Client: My target is an AadA adenylyltransferase C-terminal domain-containing protein from Chloroflexota: MRTNGPTPDLALNAVLHELVTSIQAILSDNFIAAYLQGSFALGDWDIDSDVDFLVAIEREVSDADSSALQAMHARIYDLDSHWAQHLEGSYFPRDTLKRYDPTSKKLLYLDNTSRVLIRSHHCDTQVVRWVVRECGITLAGPPPDKLITSVSADDLRQEVLMAMRDWAQQIFADPDQINNRFYQPFAVLTYCRMLYTLYVGRVASKPAAAEWAKGALDSRWAGLIQRARKERPNPSLKIRRPADMEDLKSTLAFIRYALDIGGRYGKTQI

My starting minibinder has 78 residues: MRRRRRRRFVFNNLFYLSFLFIVKRQSPGDYEKVEEIILDTGGNVTKVIEELEKAGLPDAAKRLRNQYKLDRHFRKYR

Structure prediction before any mutation:
């Protein structure tokens, strides 16, 4: 039987319904819209995925409404559903959502596995705006292209180049951080996605980016990429197992390769 | 009873699970104290870092801070 909810998962749809109706009740006329983004929007989700949401609001949240949202998120976290502990998202004032502004105020943000709202720019990115605008699942309110200005390929590319460098710096500082059967293949697939965005100017799912990378990149990486793609992780078990040593070495080399070809991209392309 | 609920929380939190396995490999003498602080403090990473520093575990605190920064990068690209 086909569901009529925003996802094929009935338990997830129940959590999303509770979330959206509670937010609407608290925010009243300050509520504009709610969307799913991330892997659900791109079609690359599984039982272990975060549930990435975004809420558009007319204006900054009052102290009273902030406290009510906090109490609501703590309550939803305690629901007897797997999905309820894996919500992640931010509350965006209309003008902040419309286009990226690095001078904007930090947003109310709920992190995955957290009961607590904090202030953060974590989801305040060009990639998130692009995914919501182009692929987002509307939970409530107007279509996202009414709220978000088109994100240019060059804006995506600039953000991705910075992300590629920042990731590499952290990984090379301590490669043991990815030395397990979960993060080693995740690093490979994420660099495929970043290279895809750099060269194509769009955001792709992990499977689509991996397939593109096997065809577009030096063929010596195809085996590493295919092995990373084939692993359907059981994350808790895979985190406990060290990576294959040769695959870890190959992953570090792949990241250096990605930085090298990403650096060449900065040359004029017409 | 209370430790059992908190161990289930840590088991279901990939970030803390990953961090704890690195501590076990790199600083096994610290593992039990680090795990205890995470279990007692809960899900606020900034607070866990503070408690590790108070407990005289500055290497674990530095590592957790760096791993949290990397985790934020992982999650940037959904």
């Amino acid at each position: 039987m086909r569901t009529n909810g925003p996802t094929p998962d009935l338990a997830l749809n129940a959590v999303l319904h509770e979330l959206v109706t509670s937010i609407q009740a608290i925010l009243s006329d300050n509520f504009i819209a709610a969307y799913l983004q991330g892997s659900f929007a791109l079609g690359d989700w599984d039982i272990d995925s975060d549930v990435d949401f975004l809420v558009a609001i007319e204006r900054e949240v009052s102290d009273a409404d902030s406290s009510a949202l906090q109490a609501m998120h703590a309550r939803i976290y305690d629901l007897d559903s797997h999905w309820a502990q894996h919500l992640e998202g931010s509350y965006f004032p209309r003008d902040t959502l419309k286009r990226y502004d690095p001078t904007s105020k930090k947003l109310l943000y709920l992190d995955n596995t957290s009961r607590v709202l904090i202030r953060s720019h974590h989801c305040d990115t060009q990639v998130v705006r692009w995914v919501v605008r182009e692929c987002g699942i509307t939970l409530a309110g107007p279509p996202p292209d009414k709220l978000i200005t088109s994100v240019s390929a060059d804006d995506l590319r600039q953000e991705v180049l910075m992300a590629m460098r920042d990731w590499a710096q952290q990984i090379f500082a301590d490669p043991d951080q990815i030395n397990n059967r979960f993060y080693q293949p995740f690093a490979v697939l994420t660099y495929c996605r970043m290279l895809y965005t750099l060269y194509v100017g769009r955001v792709a799912s992990k499977p689509a980016a991996a397939e593109w990378a096997k065809g577009a990149l030096d063929s010596r990486w195809a085996g590493l990429i295919q092995r990373a793609r084939k692993e359907r992780p059981n994350p808790s078990l895979k985190i406990r197992r060290p990576a294959d040593m040769e695959d870890l070495k190959s992953t570090l080399a792949f990241i250096r390769y990605a930085l090298d070809i990403g650096g060449r991209y900065g040359k004029t392309q017409i | 009873m209370r430790r059992r609920r908190r161990r289930r929380f840590v088991f279901n939190n990939l970030f803390y699970l990953s961090f704890l396995f690195i501590v076990k490999r790199q600083s096994p003498g610290d593992y039990e104290k680090v795990e205890e602080i995470i279990l007692d403090t809960g899900g606020n990473v900034t607070k866990v870092i503070e408690e590790l520093e108070k407990a005289g575990l500055p290497d674990a605190a530095k590592r957790l801070r760096n791993q949290y920064k990397l985790d934020r990068h992982f999650r940037k690209y959904r």

Where does it sit?

Consultant: Binder helix 2 lies against target D176, F182, Y183 and the stretch from P235 to R240. Helix 5 runs past target Q177, W167 and H122. At the binder's tail, Y77 meets target V127, V160, R193 and M194, and R78 meets target D50, D52 and E88. Every structure and binding outcome here is computed rather than measured.

Client: By your best estimate, does R63K+H73N+R78K strengthen, weaken or preserve binding?

Consultant: Strengthens, by this estimate, so it becomes the running best. K78 keeps the salt bridges to target D50, D52 and E88 and adds a backbone hydrogen bond with S39. N73 stays on target W167 but leaves D166, and K63 loses the bridge to target D174. Binder D71 gains a hydrogen bond to target Y183. No single change can be credited.

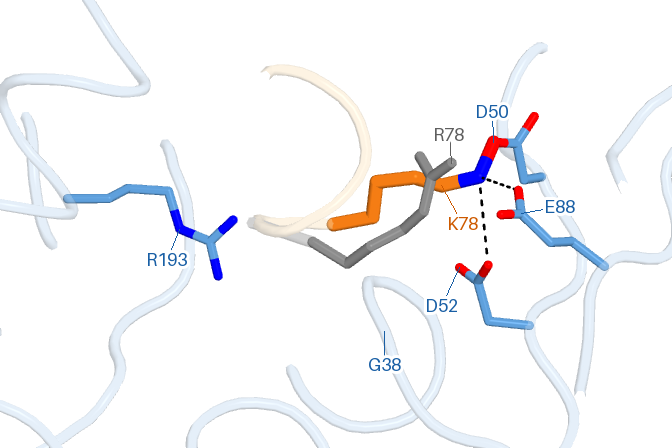
R78K beside target D50, D52 and E88, with the old side chain gray, the new one orange and target residues blue. Each close-up shows one of several predicted models, with close polar atoms joined by dashes; a bond that most other predictions lack is treated as absent in the text.

Client: Is F21T+R25K better, worse or the same as the running best?

Consultant: The same, as predicted, so it is not kept. Small T21 gives up the packing on target R240, while K25 retains the salt bridge to target D176. Binder I22 picks up target D176 and Q177, which may compensate for the lost ring.

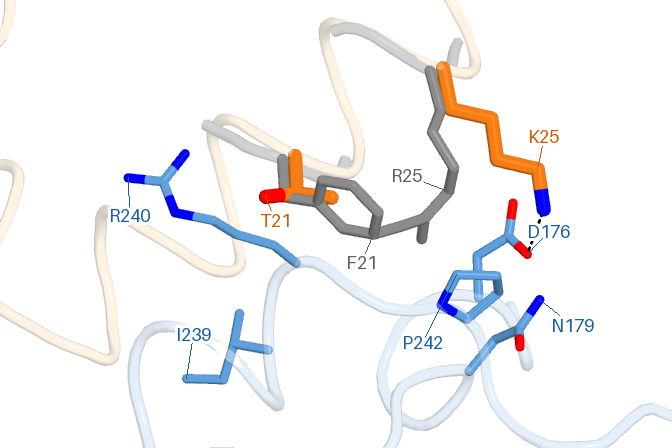
F21T and R25K with target D176, I239 and R240.

Client: Does L14A+Q67L show enhanced affinity over the running best?

Consultant: No, predicted affinity is comparable, and we leave it. A14 keeps target I239 but loses F182, P235 and S236, suggesting that leucine's bulk is dispensable. L67 rests on target Q177, as the glutamine does.

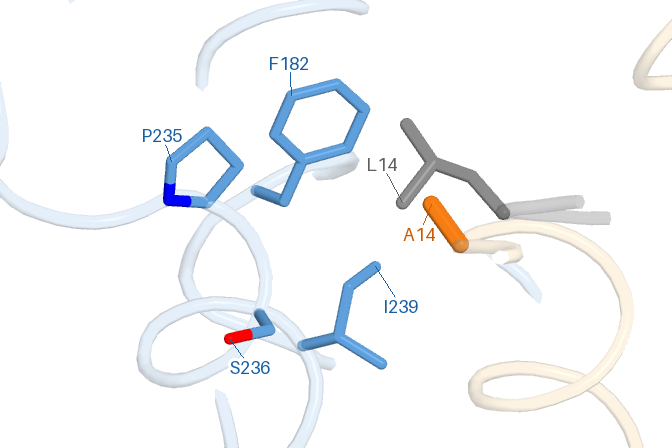
L14A with target F182, P235, S236 and I239.

Client: Is Q67S+K69T worse at binding than the running best?

Consultant: No, it is modelled as equivalent, so the running best stands. S67 trades packing on target Q177 for a hydrogen bond, and T69 still lies against target Q170. Both shorter side chains keep their partners.

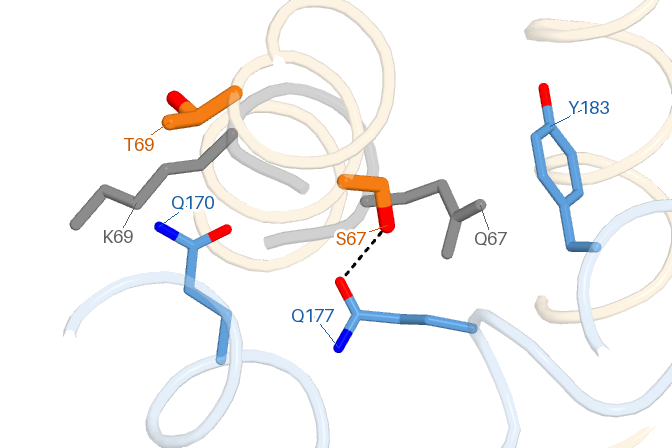
Q67S and K69T with target Q170 and Q177.

Client: Would R25E+R72S+N73H bind less well than the running best?

Consultant: Yes, less well in the prediction, and it is dropped. E25 loses the salt bridge and brings a like charge toward target D176. S72 gives up the bridge to target D111 and hydrogen bonds to Y109 and H122. H73 restores the starting contact with target D166. The lost arginines are plausible causes, though neither is isolated.

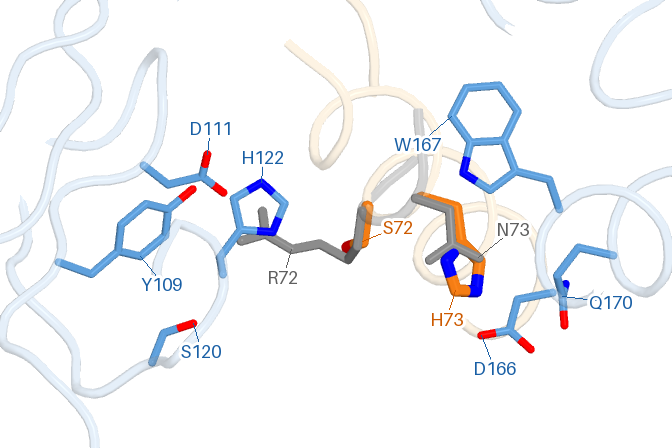
R72S and N73H with target Y109, D111, H122 and W167.

Client: Do you estimate that F9L+Y77R strengthens, weakens or preserves binding?

Consultant: Weakens, by this estimate, so it is set aside. R77 keeps the backbone hydrogen bond to target R193, but exchanges tyrosine's packing on V127, V160, R193 and M194 for T190. A positive charge probably suits this largely nonpolar pocket poorly. L9 also loses the contact F9 makes with residue 77.

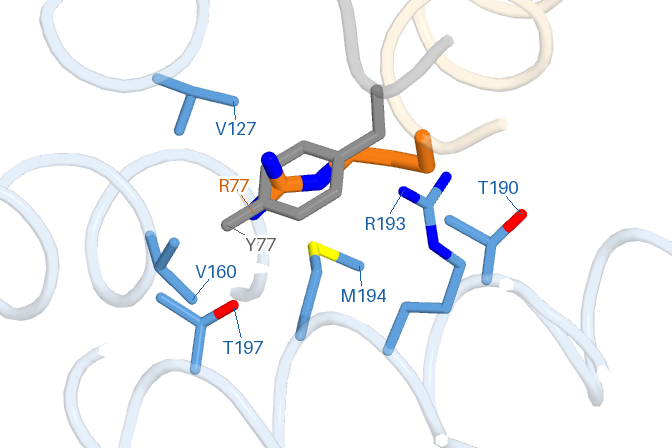
Y77R with target V127, V160, T190, R193 and M194.

Client: Is D71W+N73F better, worse or the same?

Consultant: The same, in the model, and it is not adopted. W71 packs against target Y183 instead of hydrogen bonding to it, and F73 touches target D166 as well as W167. Binder R72 loses its links to target Y109 and D111, perhaps offsetting the added packing.

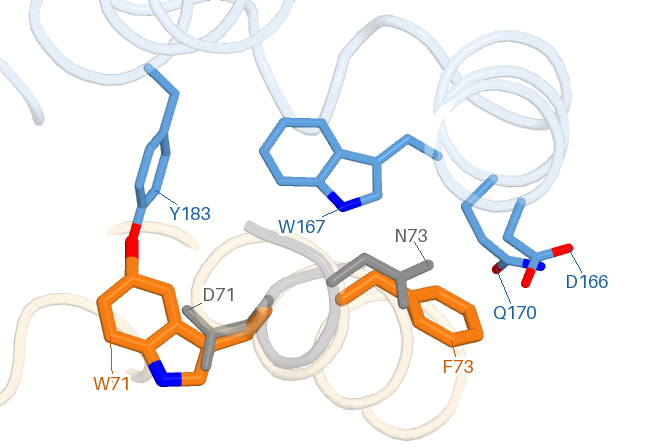
D71W and N73F with target D166, W167 and Y183.

Client: Does L17F+Q26D+R72E show enhanced affinity?

Consultant: No, predicted affinity is greatly diminished, and it is rejected. The model cannot place this mutant reliably, so its contacts are unknown. In the running best, L17 packs on target S236 and I239, Q26 hydrogen bonds to target D176, and R72 pairs with target D111. Repulsion between the new acids and those aspartates is one possible explanation.

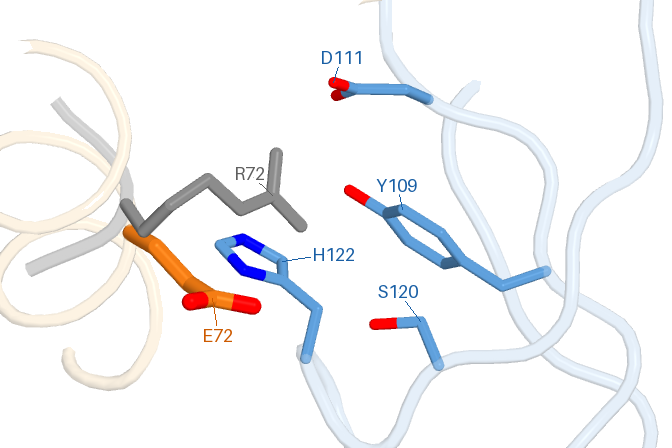
R72E with target Y109, D111 and H122.

Client: Is F21Y+Y77T worse than the running best?

Consultant: Yes, it is predicted to be worse, so we pass over it. Y21 preserves the packing on target R240. T77 touches target T190 and M194 but no longer reaches V127 or V160. The backbone bond to R193 survives, so the underfilled pocket seems the likelier cause.

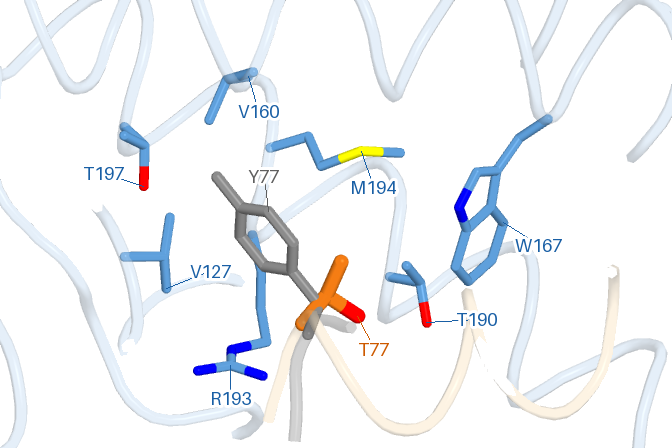
Y77T with target V127, V160, T190 and M194.

Client: Would F9Q+L14I bind less well?

Consultant: No, it is expected to bind better, and it becomes the running best. I14 keeps target F182, P235 and I239 while losing S236, and Q9 only grazes residue 77. Binder F21 now reaches target P242, and Q67 hydrogen bonds to the backbone of target Q177. The gain may be indirect, since the changed residues add no contacts themselves.

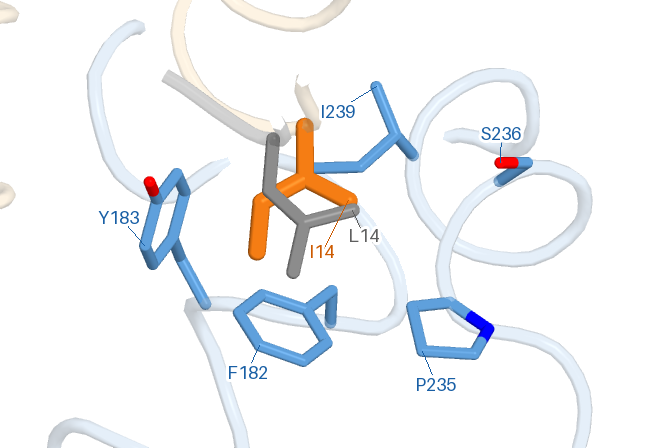
L14I with target F182, P235, S236 and I239.

Client: What is your estimate for S18A+Q26K+Q67A: stronger, weaker or preserved binding?

Consultant: Weaker, by this estimate, so it is discarded. A18 keeps target Y183 but loses I239. K26 forfeits the hydrogen bonds to target D174 and D176, despite its complementary charge. A67 has a backbone hydrogen bond to target Q177 but no packing there. Any of these losses could contribute.

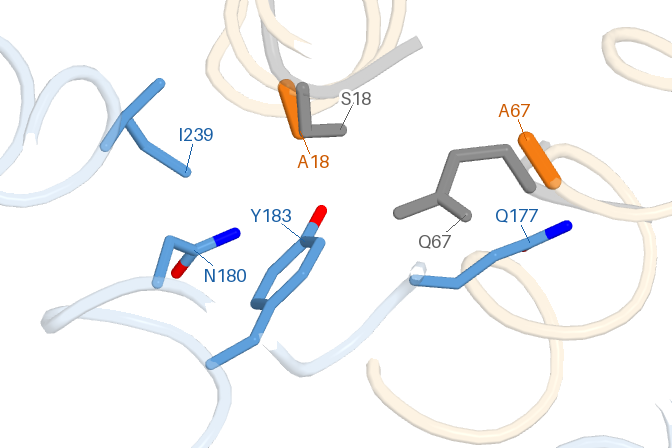
S18A and Q67A with target Q177, Y183 and I239.

Client: Is F11E+Q67A better, worse or the same?

Consultant: Worse, as modelled, and the running best stays. E11 gains a backbone hydrogen bond to target S236, where F11 only brushes R240. A67 nearly loses touch with target Q177. Alanine may be too short, since leucine and serine are tolerated here, but it is never tried alone.

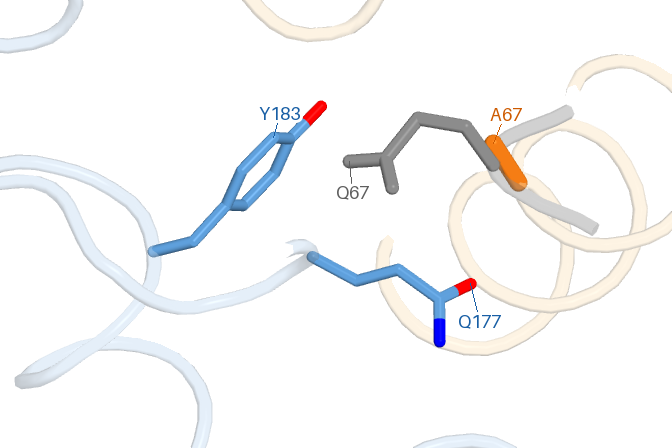
Q67A with target Q177 and Y183.

Client: Does Q67N+D71V show enhanced affinity?

Consultant: No, computed affinity is comparable, so it is not carried forward. N67 both packs against and hydrogen bonds to target Q177. V71 replaces the hydrogen bond to target Y183 with packing, suggesting that position 71 need not be acidic.

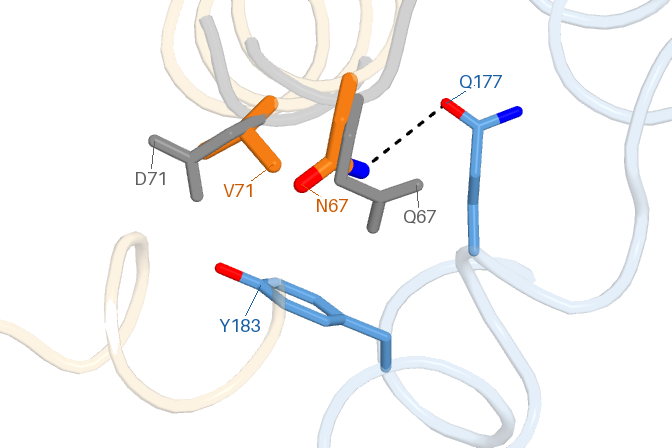
Q67N and D71V with target Q177 and Y183.

Client: Is N13D+R25E+R72Y worse than the running best?

Consultant: Yes, it is predicted to be far worse, and it is dropped. D13 loses a faint contact with target T113, and E25 again forfeits the bridge to target D176. Y72 keeps target S120 and H122, even adding a hydrogen bond to the H122 backbone. Charge reversal at 25 is a suspect, but the contacts don't explain so large a fall.

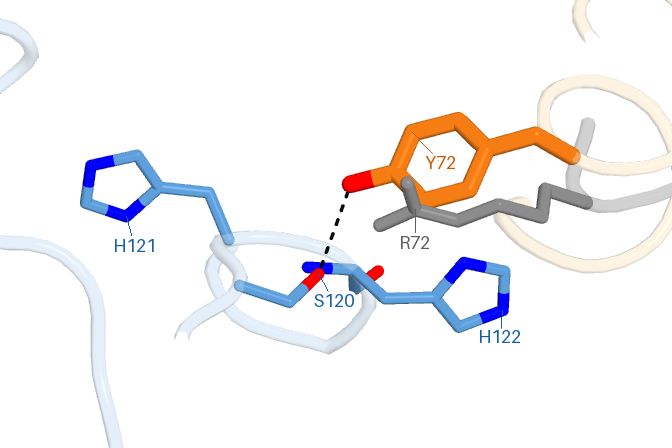
R72Y with target S120, H121 and H122.

Client: Would I14S+K76Q bind less well?

Consultant: No, it is predicted to bind better, and it becomes the running best. S14 retains target F182 but releases P235 and I239. Q76 hydrogen bonds to the backbone of target H122, a residue the lysine only skims. Binder F15 and L70 now engage target Y183, and S18 hydrogen bonds to target N180. These new contacts may outweigh the lost packing, though the credit cannot be divided.

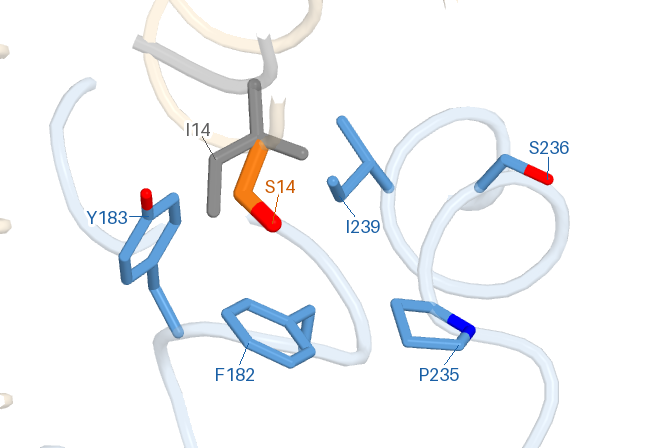
I14S with target F182, Y183, P235 and I239.

Client: By your estimate, does S18A+D71Y+Y77W strengthen, weaken or preserve binding?

Consultant: Weakens it greatly, by this estimate, so it is rejected. A18 loses the hydrogen bond to target N180, and Y71 loses the one to target Y183. W77 keeps the pocket contacts and adds target W167 and T190, but lacks tyrosine's hydroxyl bond to T197. Bulk at 71 is an incomplete explanation, since tryptophan is tolerated there earlier. The combined loss of polar contacts may matter more.

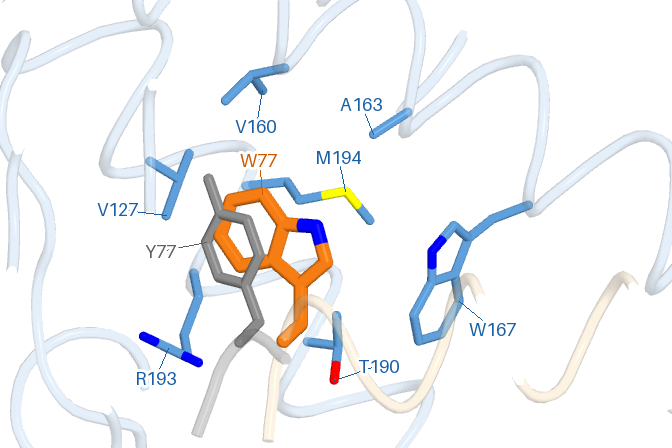
Y77W with target V127, V160, W167, T190 and M194.

Client: Which design is best overall?

Consultant: The one carrying F9Q+L14S+R63K+H73N+K76Q+R78K. It is predicted to bind far better than the start, with a confidently modelled interface: MRRRRRRRQVFNNSFYLSFLFIVKRQSPGDYEKVEEIILDTGGNVTKVIEELEKAGLPDAAKKLRNQYKLDRNFRQYK

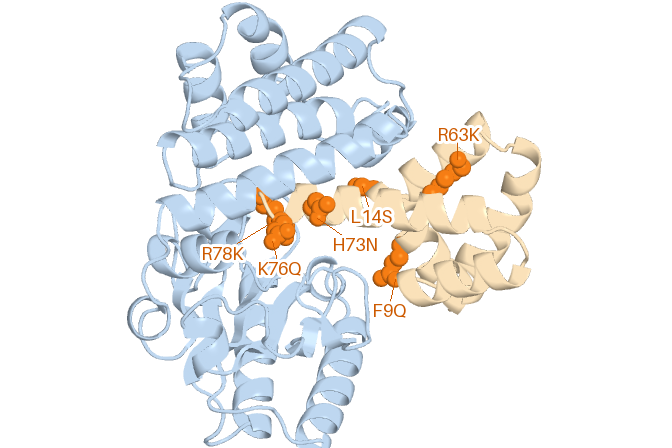
The final complex, with the target pale blue, the binder pale orange and side chains that differ from the start as orange spheres.

Client: What does this target want from a binder?

Consultant: The predictions favor tyrosine at binder 77, filling the pocket of target V127, V160, R193 and M194 and hydrogen bonding to T197. Hydrophobic L70 and F74 pack around target I171 and Y183, and L17 on I239, though their importance is inferred mainly from contacts.

They also favor positive side chains facing the target's acids: arginine or lysine at 25 for D176, arginine at 72 for D111, and lysine at 78 for D50 and D52. Neutral polar residues supply hydrogen bonds, with S18 reaching target N180, Q26 reaching D174 and D176, Q67 reaching Q177, and Q76 reaching H122. Position 14 can be small, and 21, 71 and 73 allow some variety.

The predictions disfavor acids at 25, 26 or 72, alanine at 18 or 67, and every tested replacement of Y77. Each of those warnings is an inference from mutants with several changes.